The target was a DUF2188 domain-containing protein from Gammaproteobacteria, with the sequence: MSIRSLAKNLPKDPDNAGWVLGWGVVQSSPWRFIDIYASKEAAEAEAEARGPGYRVDYGSHRLGSDDFMGELEQP

Starting antibody Fv (VH and VL, each numbered sequentially): VH: QITLKESGPTLVKPTQTLTLTCTVSGFSLTEYTVHWIRQPPGKALEWLGVISRAGITEYNAAFMSRLTITKDNSKNQVVLTMNNMDPVDTATYYCARTTNGRTGFDYWGQGTLVTVSS VL: DIQMTQSPSSLSASVGDRVTITCKASQDIYDFLAWYQQKPGKAPKLLIYDADKLQTGVPDRFSGSGYGTDFTFTISSLQPEDIATYFCQQDFEYPLTFGQGTKLEIK

Modelled complex:
């Protein structure tokens, strides 16, 4: 279960070169980007497995970094 | 039918400002991102900049001080303004849209040759 | 900036030949690479997206492969209408950059 090992297969963000779109798992406090998933269900399963304080947010992730921009409008 | 078309002057004198308008049809500027790219005669394509669906711009640093890209979603227009033109800026100027979710520009305008000469 | 080094710069081949063009990125761009065909006086036409995916309406004799820094574009059986210049483009980091092109001629 390698963090971000599947991010490279996600749809590319047309607004940001090098970024990919999907459902991010984020830690709320302190805020931290954990991983990004192709489906909401997969992200929700990961957030639930990690327990309280983790949530799912649709957004964009820059490959090779810890950057994530959430709260994007889902297509 | 999806189209993009560049319009504006084809001859510009050195130091003048170039304004080119990209008029799009068959798609919405709120759904697709448009870029400006130029090609000097016989040379590789050069990326100039982009305006995102939300209206945020990025410019090639080599031209950043001279470039402005704006758009009007309701008029289906993306406008390139380039100040202080020089003979080395002679090129064919294209607008192109991104392919959502994929790499590359799936539709291009036909291009307009802009000659910068006294 | 990411440099895209394309080779060869020109290529002459016969109808029916297999043609291969390469493109090397100066850093890892994953699969953020596209290939274009450009005929004189015309805008580029997208052939391959995401390094190895065929664009809609493009004949299947065109293909791409590669990941990371080394990419290959192939025409499996060259046709007369394939006379053009071919470019790669990285879509990973601004400024977006293009290869210098490979001019393909038919013997």
């Amino acid at each position: 279960m390698s963090i971000r090992s599947l991010a490279k297969n996600l749809p590319k963000d047309p607004d940001n070169a090098g970024w990919v779109l999907g459902w991010g798992v984020v830690q709320s406090s302190p805020w931290r980007f954990i991983d990004i998933y192709a489906s909401k269900e997969a992200a929700e399963a990961e957030a639930e497995a990690r327990g309280p304080g983790y949530r799912v947010d649709y957004g964009s992730h820059r490959l090779g970094s810890d950057d994530f921009m959430g709260e994007l409008e889902q297509p | 039918q999806i189209t993009l078309k560049e319009s504006g002057p084809t001859l510009v004198k050195p130091t003048q400002t170039l304004t080119l308008t990209c008029t799009v049809s068959g798609f919405s500027l709120t759904e697709y991102t448009v870029h400006w790219i130029r090609q000097p005669p016989g040379k590789a394509l050069e990326w100039l900049g982009v305006i995102s669906r939300a209206g945020i711009t990025e410019y090639n640093a080599a031209f950043m001080s001279r470039l402005t890209i704006t758009k009007d979603n309701s008029k289906n227009q993306v406008v390139l303004t380039m100040n202080n033109m020089d003979p080395v800026d002679t090129a064919t100027y294209y607008c192109a849209r991104t392919t959502n979710g994929r790499t590359g520009f799936d539709y291009w305008g036909q291009g307009t040759l802009v000659t910068v000469s006294s | 900036d990411i440099q895209m080094t394309q080779s060869p710069s020109s290529l002459s081949a016969s109808v029916g030949d297999r043609v291969t063009i390469t493109c090397k990125a100066s850093q890892d761009i994953y699969d953020f690479l596209a290939w274009y065909q450009q005929k004189p006086g015309k805008a580029p036409k997208l052939l391959i997206y995401d390094a190895d995916k065929l664009q809609t309406g493009v004949p299947d004799r065109f293909s791409g492969s590669g990941y990371g820094t080394d990419f290959t574009f192939t025409i499996s059986s060259l046709q007369p209408e394939d006379i053009a210049t071919y470019f790669c483009q990285q879509d990973f980091e601004y400024p977006l950059t293009f290869g210098q092109g490979t001019k393909l001629e038919i013997k």

All structures and binding outcomes described here came from computation, not measurement.

The first mutant, VL Asp31 to Val with VL Glu93 to Phe, was predicted to bind far more weakly than the starting design, the initial reference. Asp31 had formed a salt bridge with target Lys12, while Glu93 had only grazed target Ala17. The mutant could not be placed reliably on the target. Losing the charge pair was a plausible cause, although the substitutions were not separated.

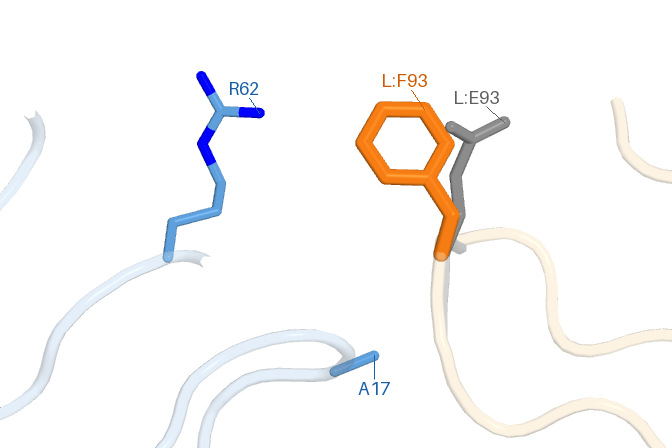
VL Glu93 to Phe, overlaid on the reference pose near target Ala17 and Arg62, with the old side chain gray, the new one orange and target residues blue. Only one of the repeated predictions is pictured each time, with dashes for its possible hydrogen bonds; only those that persist from model to model count as bonds in the text.

Combining VH Arg53 to Ile, VL Phe32 to Leu and VL Tyr94 to Asp sharply decreased predicted affinity. Arg53 had paired with target Asp15, Phe32 had rested against target Lys12, Gly18 and Leu63, and Tyr94 had covered target Ala17. No dependable complex emerged, perhaps because a salt bridge and aromatic packing were removed together.

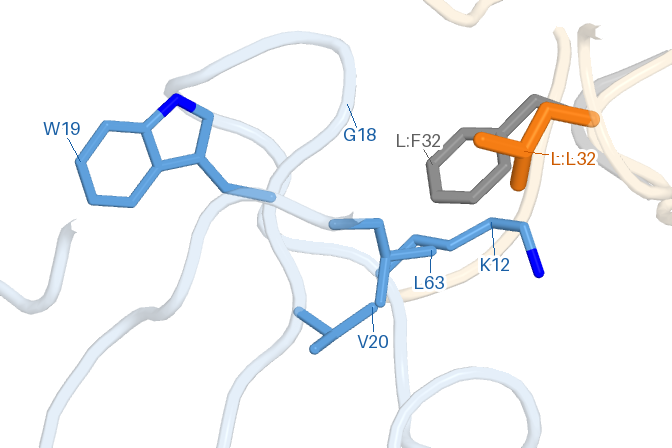
VL Phe32 to Leu, overlaid on the reference pose beside target Lys12, Gly18 and Leu63.

VL Asp91 to Glu was predicted to strengthen binding, and this mutant became the reference. Both side chains made only marginal contact with target Ala17 and Gly18. The substitution kept the negative charge and added a methylene of reach, but the contacts did not explain the gain.

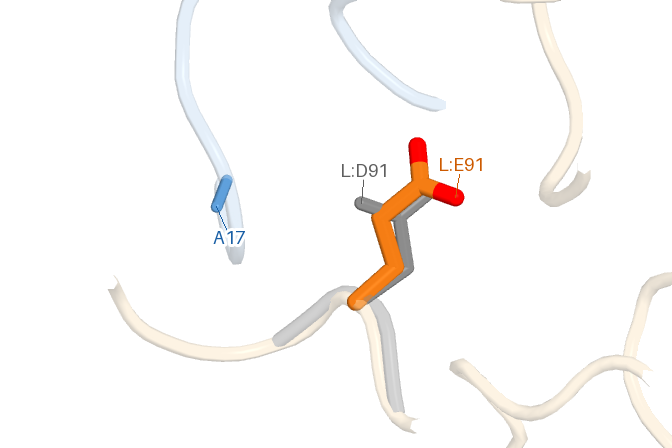
VL Asp91 to Glu beside target Ala17.

With VH Ala54 to Arg and VH Thr103 to Ser, the next mutant came out far behind in the prediction. Ala54 had made no lasting target contact, whereas Thr103 in CDR-H3 had leaned on target Lys12. Serine offered less packing surface without threonine's methyl group, but there was no reliable bound model, and this pair alone could not show which substitution mattered.

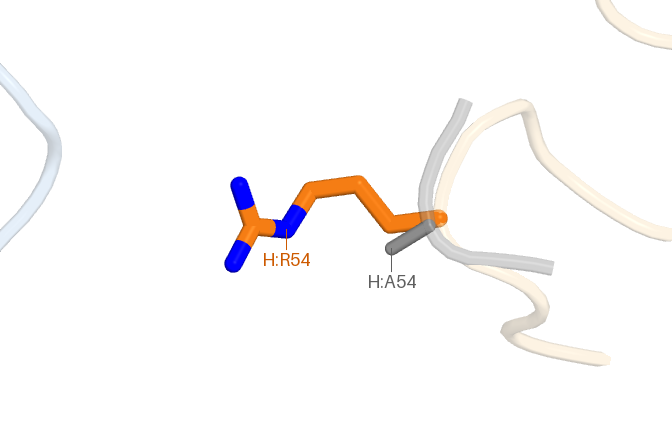
VH Ala54 to Arg, with no target residue near enough to draw.

VH Thr103 to Tyr, on its own, was predicted to diminish binding greatly. Threonine had fitted against target Lys12, and with tyrosine the antibody found no convincing placement. The ring may have been too large for the space beside this target loop.

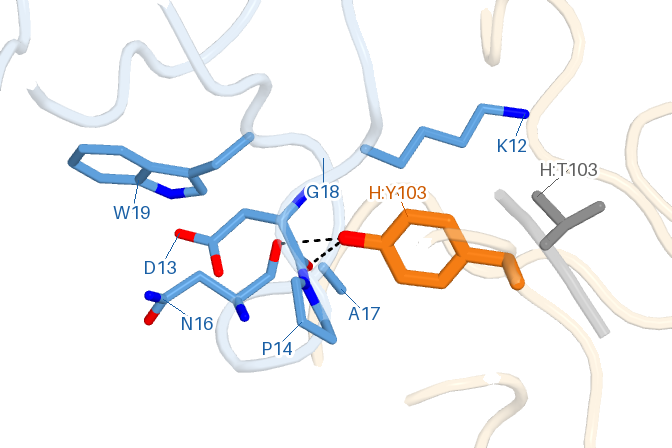
VH Thr103 to Tyr among target Lys12, Pro14, Gly18 and Trp19.

When VH Ala54 to Arg was tried alone, predicted affinity decreased steeply and the binding geometry became uncertain. This substitution could therefore account for the earlier paired result, leaving the effect of VH Ser103 unknown. Ala54 had no steady target contact to lose, so the contacts gave no explanation. A long cation next to VH Arg53 might have disturbed CDR-H2.

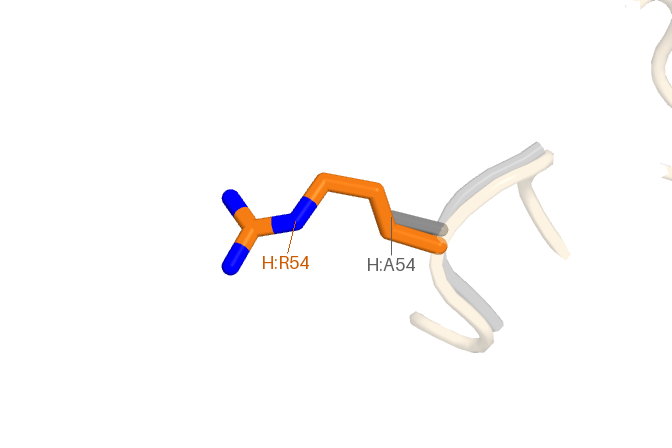
VH Ala54 to Arg, overlaid on the reference pose, with no target residue in drawing range.

A mutant carrying VH Thr33 to Arg, VL Phe32 to Leu and VL Phe92 to Leu was predicted to weaken binding severely. Thr33 had hydrogen-bonded to target Asp15. Both phenylalanines had lain against target Gly18 and Leu63, with Phe32 also meeting target Lys12 and Phe92 making a backbone hydrogen bond to Gly18. Polar and nonpolar contacts were thus altered at once, and no trustworthy complex showed which survived.

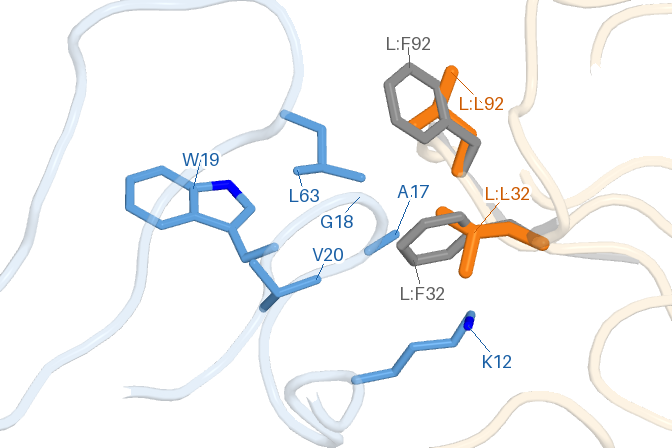
VL Phe32 to Leu and Phe92 to Leu, overlaid on the reference pose near target Lys12, Gly18 and Leu63.

VH Gly101 to Arg, VH Arg102 to Asp and VL Phe92 to Asn together fell far behind the reference in the prediction. Gly101 and Phe92 had made backbone-to-backbone hydrogen bonds with target Lys12 and Gly18, respectively, while Arg102 had scarcely reached Lys12. The new contacts were unresolved. Polar asparagine probably replaced the ring poorly against target Leu63, though the CDR-H3 substitutions could also have contributed.

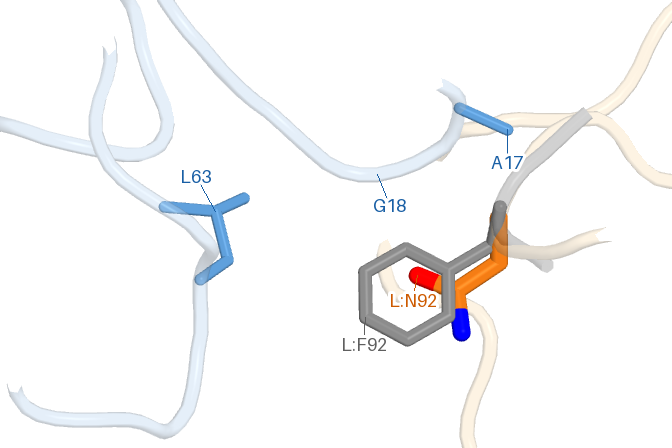
VL Phe92 to Asn, overlaid on the reference pose near target Ala17, Gly18 and Leu63.

By itself, VL Phe32 to Leu caused a large decrease in predicted affinity and left no credible binding arrangement. The ring had spanned target Lys12, Gly18 and Leu63. Hydrophobicity alone was apparently insufficient: a flat aromatic face probably covered the lysine's aliphatic stem and the glycine backbone better than branched leucine could. This substitution could also have accounted for both earlier mutants that contained it.

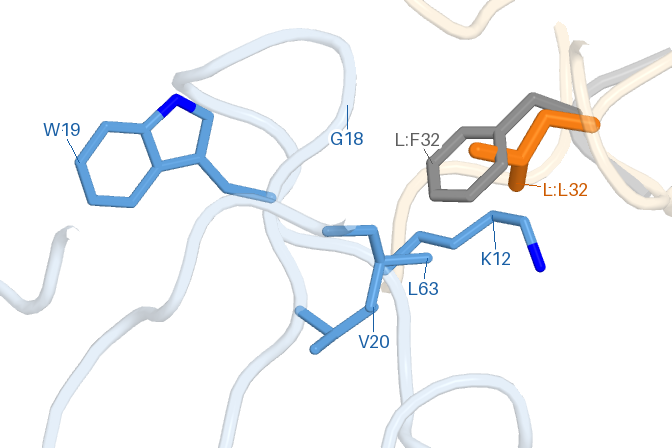
VL Phe32 to Leu, overlaid on the reference pose with target Lys12, Gly18, Trp19, Val20 and Leu63.

Pairing VH Thr33 to Asn with VH Thr98 to Ile was predicted to boost binding, and both were carried into the reference. Asn33 kept the hydrogen bond to target Asp15 and restored one to the backbone of target Pro14, seen earlier in the starting design. Its amide may have suited these acceptors better than a hydroxyl. Ile98, like threonine, only brushed Pro14, but neither substitution could be credited alone.

Elsewhere, VL Phe92 gained packing and a backbone hydrogen bond with target Arg62. Target Asp15 lost its packing with VH Ser52 and its hydrogen bond to the VH Arg53 backbone, and VL Asp50 stopped packing against target Lys12 while keeping their salt bridge.

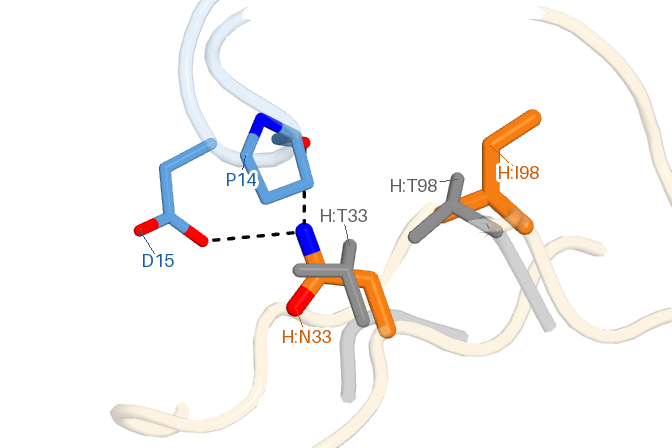
VH Thr33 to Asn and Thr98 to Ile beside target Pro14 and Asp15.

Substituting VH Gly101 to Phe, VH Arg102 to Glu and VH Thr103 to Ile decreased predicted affinity. Phe101 preserved the backbone hydrogen bond with target Lys12 and added packing against target Pro11, Pro14 and Leu21. Ile103 still lay against Lys12, and position 102 remained peripheral. However, VL Phe92 lost its contacts with target Arg62. A large residue could evidently fit at VH 101, but its extra packing may have been outweighed by that loss or by the neighboring charge reversal.

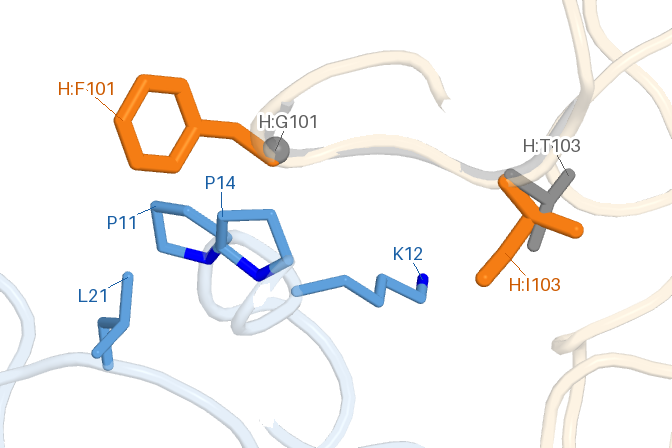
VH Gly101 to Phe and Thr103 to Ile with target Pro11, Lys12, Pro14 and Leu21.

The prediction put VH Gly101 to Val, VL Phe32 to Ser and VL Asp50 to Arg, taken together, far behind. All the original residues had engaged target Lys12, through a backbone hydrogen bond, packing and a salt bridge, respectively. No well-defined complex resulted. Arginine may have repelled the lysine, and serine could hardly have replaced the ring beside it.

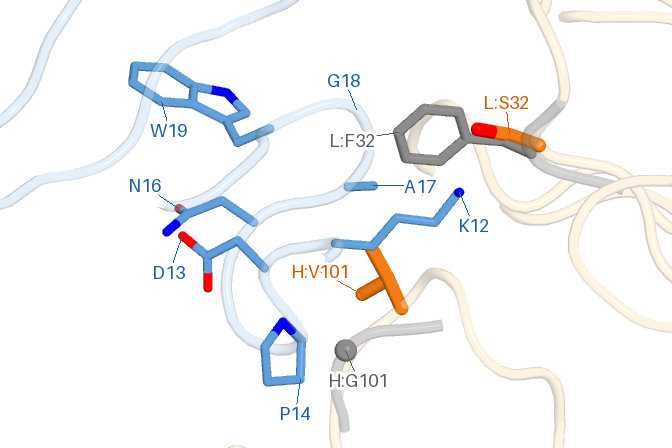
VL Phe32 to Ser and VH Gly101 to Val, overlaid on the reference pose near target Lys12, Pro14 and Gly18.

Another mutant joined VH Arg53 to Lys, VH Gly101 to Ala and VL Asp31 to Arg, and was predicted to weaken binding greatly. Arg53 had formed a salt bridge with target Asp15, while the Gly101 backbone and the Asp31 carboxylate had held target Lys12. Reversing the charge beside that lysine seemed the likeliest problem, but it was not isolated, and the mutant's placement was uncertain.

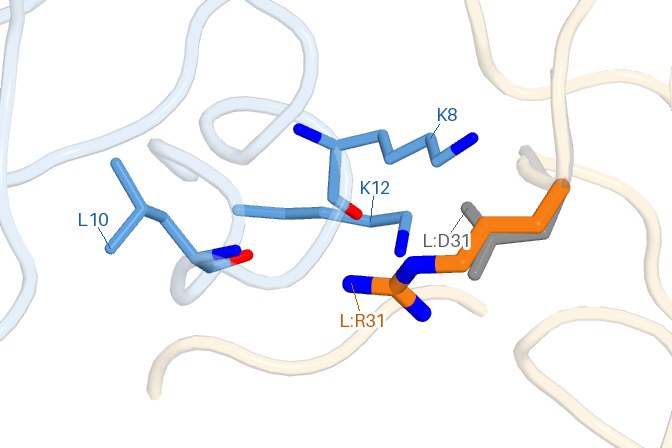
VL Asp31 to Arg, overlaid on the reference pose near target Lys8, Leu10 and Lys12.

The single substitution VL Phe32 to Ser was predicted to diminish binding drastically, with no reliable bound structure. A small polar side chain offered little of the surface that phenylalanine had presented to target Lys12, Gly18 and Leu63. Together with the leucine result, this suggested a need for the ring's size and shape.

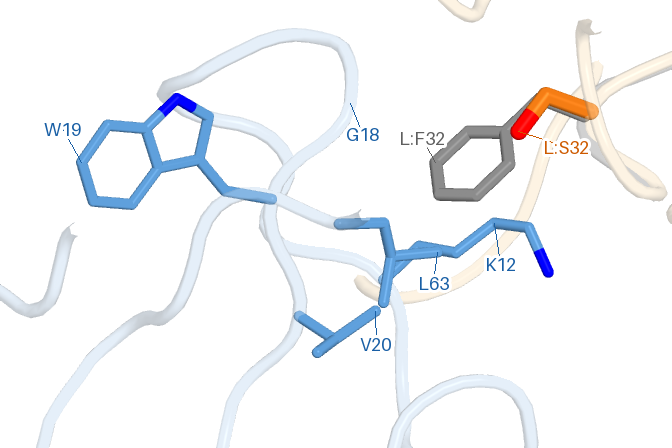
VL Phe32 to Ser, overlaid on the reference pose beside target Lys12, Gly18 and Leu63.

The mutant with VH Thr99 to Glu, VL Lys53 to Tyr and VL Tyr94 to Asn came out ahead in the prediction and became the reference. Glu99 gave up threonine's faint contact with target Pro14, neither residue at VL 53 steadily met the target, and Asn94 only skimmed target Ala17, where tyrosine had packed.

The new contacts lay elsewhere. VL Asp31 and Asp52 formed salt bridges with target Lys8, and VL Asp50 packed against target Lys12 again, although VL Phe92 lost its contacts with target Arg62. Removing the positive charge at VL 53 may have made this acidic patch more attractive to the target's lysines, but no mutant tested that substitution separately.

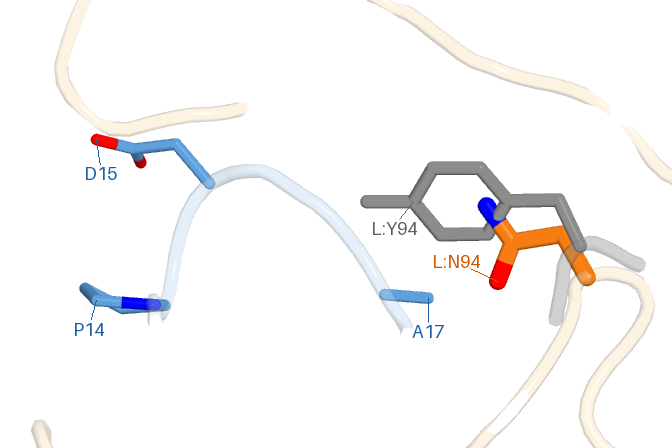
VL Tyr94 to Asn near target Pro14, Asp15 and Ala17.

After VH Asn100 to Gln, VL Glu91 to Asp and VL Phe92 to Leu were introduced, predicted affinity decreased sharply. Asn100 had sat against target Pro14, Glu91 had lightly touched target Ala17 and Gly18, and Phe92 had engaged Gly18 and target Leu63. The model gave no dependable new contacts. Undoing the earlier gain at VL 91, removing the ring and lengthening the amide could each have played a part.

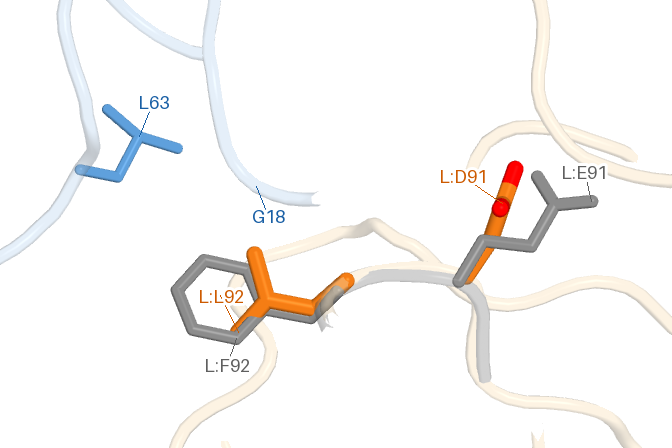
VL Phe92 to Leu and Glu91 to Asp, overlaid on the reference pose near target Gly18 and Leu63.

VH Gly101 to Ser, VL Glu91 to Asp and VL Phe92 to Ser were jointly predicted to weaken binding by a wide margin, leaving the complex poorly defined. In principle, serine could have kept the backbone hydrogen bonds of Gly101 and Phe92 with target Lys12 and Gly18. Lost aromatic packing against Gly18 and target Leu63 was therefore a plausible factor, along with the reversion at the interface edge at VL 91.

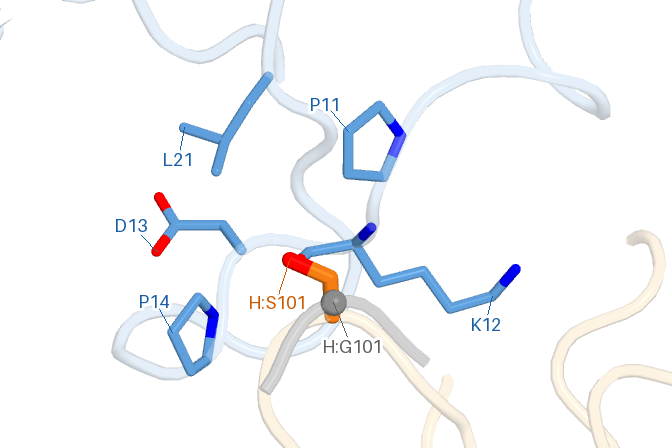
VH Gly101 to Ser, overlaid on the reference pose near target Pro11, Lys12 and Pro14.

VH Asn33 to Lys came out far behind in the prediction. Lysine retained the hydrogen bond to the backbone of target Pro14 but lost the one to target Asp15, and formed no salt bridge in its place. Despite its complementary charge, the side chain was probably too long to meet the carboxylate from this position.

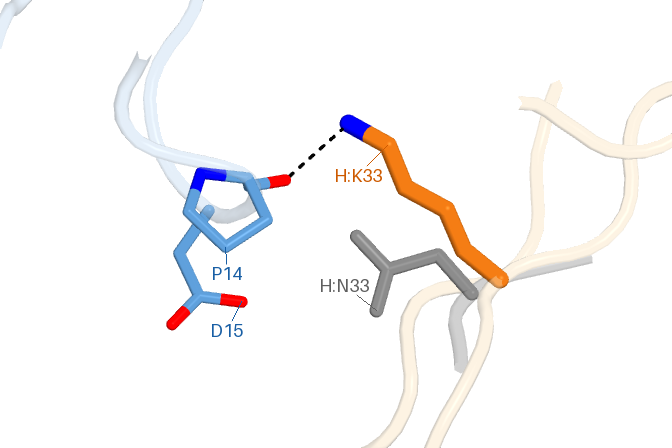
VH Asn33 to Lys beside target Pro14 and Asp15.

The best design overall carried VH Thr33 to Asn, Thr98 to Ile and Thr99 to Glu, with VL Lys53 to Tyr, Asp91 to Glu and Tyr94 to Asn. It came out far ahead of the starting design in the prediction, and its interface was modelled with moderate confidence.

Its sequence was: VH: QITLKESGPTLVKPTQTLTLTCTVSGFSLTEYNVHWIRQPPGKALEWLGVISRAGITEYNAAFMSRLTITKDNSKNQVVLTMNNMDPVDTATYYCARIENGRTGFDYWGQGTLVTVSS VL: DIQMTQSPSSLSASVGDRVTITCKASQDIYDFLAWYQQKPGKAPKLLIYDADYLQTGVPDRFSGSGYGTDFTFTISSLQPEDIATYFCQQEFENPLTFGQGTKLEIK

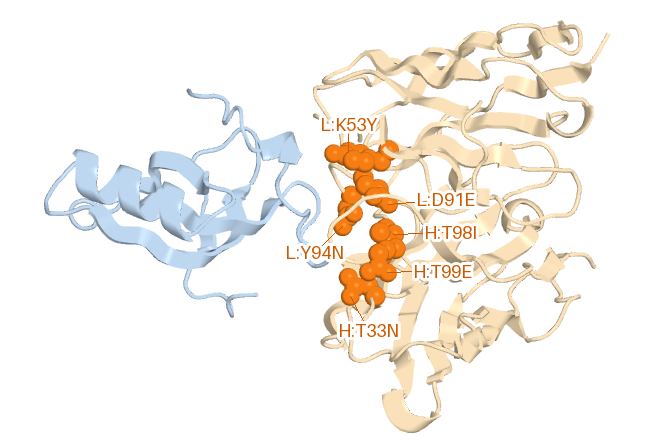
The whole final complex, with the target pale blue, the antibody pale orange and side chains that differ from the start shown as orange spheres.

The predictions favored a binder that surrounded target Lys12 with negative charge and close packing. VL Asp31 and Asp50 paired with that lysine, and VL Asp31 and Asp52 reached target Lys8 in the adjacent helix. Phenylalanine at VL 32, against target Lys12, Gly18 and Leu63, was the best-supported packing requirement. VL Tyr30 and Phe92 extended the aromatic surface around Leu63 and hydrogen-bonded to the backbones of target Gly64 and Gly18, respectively, although Tyr30 was never varied and Phe92 only in combinations.

On VH, the favored arrangement was a short hydrogen-bonding residue at 33 and arginine at 53 for target Asp15, with Asn33 and Asn100 meeting target Pro14. The backbone of VH Gly101 and a compact side chain at VH 103 completed the enclosure of target Lys12. Glutamate was preferred to aspartate at VL 91 despite little direct contact.

The substitutions most clearly disfavored were leucine or serine at VL 32, lysine at VH 33, arginine at VH 54 and tyrosine at VH 103. On the weaker evidence of combined mutants, the predictions also argued against removing or reversing the negative charges at VL 31 and 50, or giving up the ring at VL 92.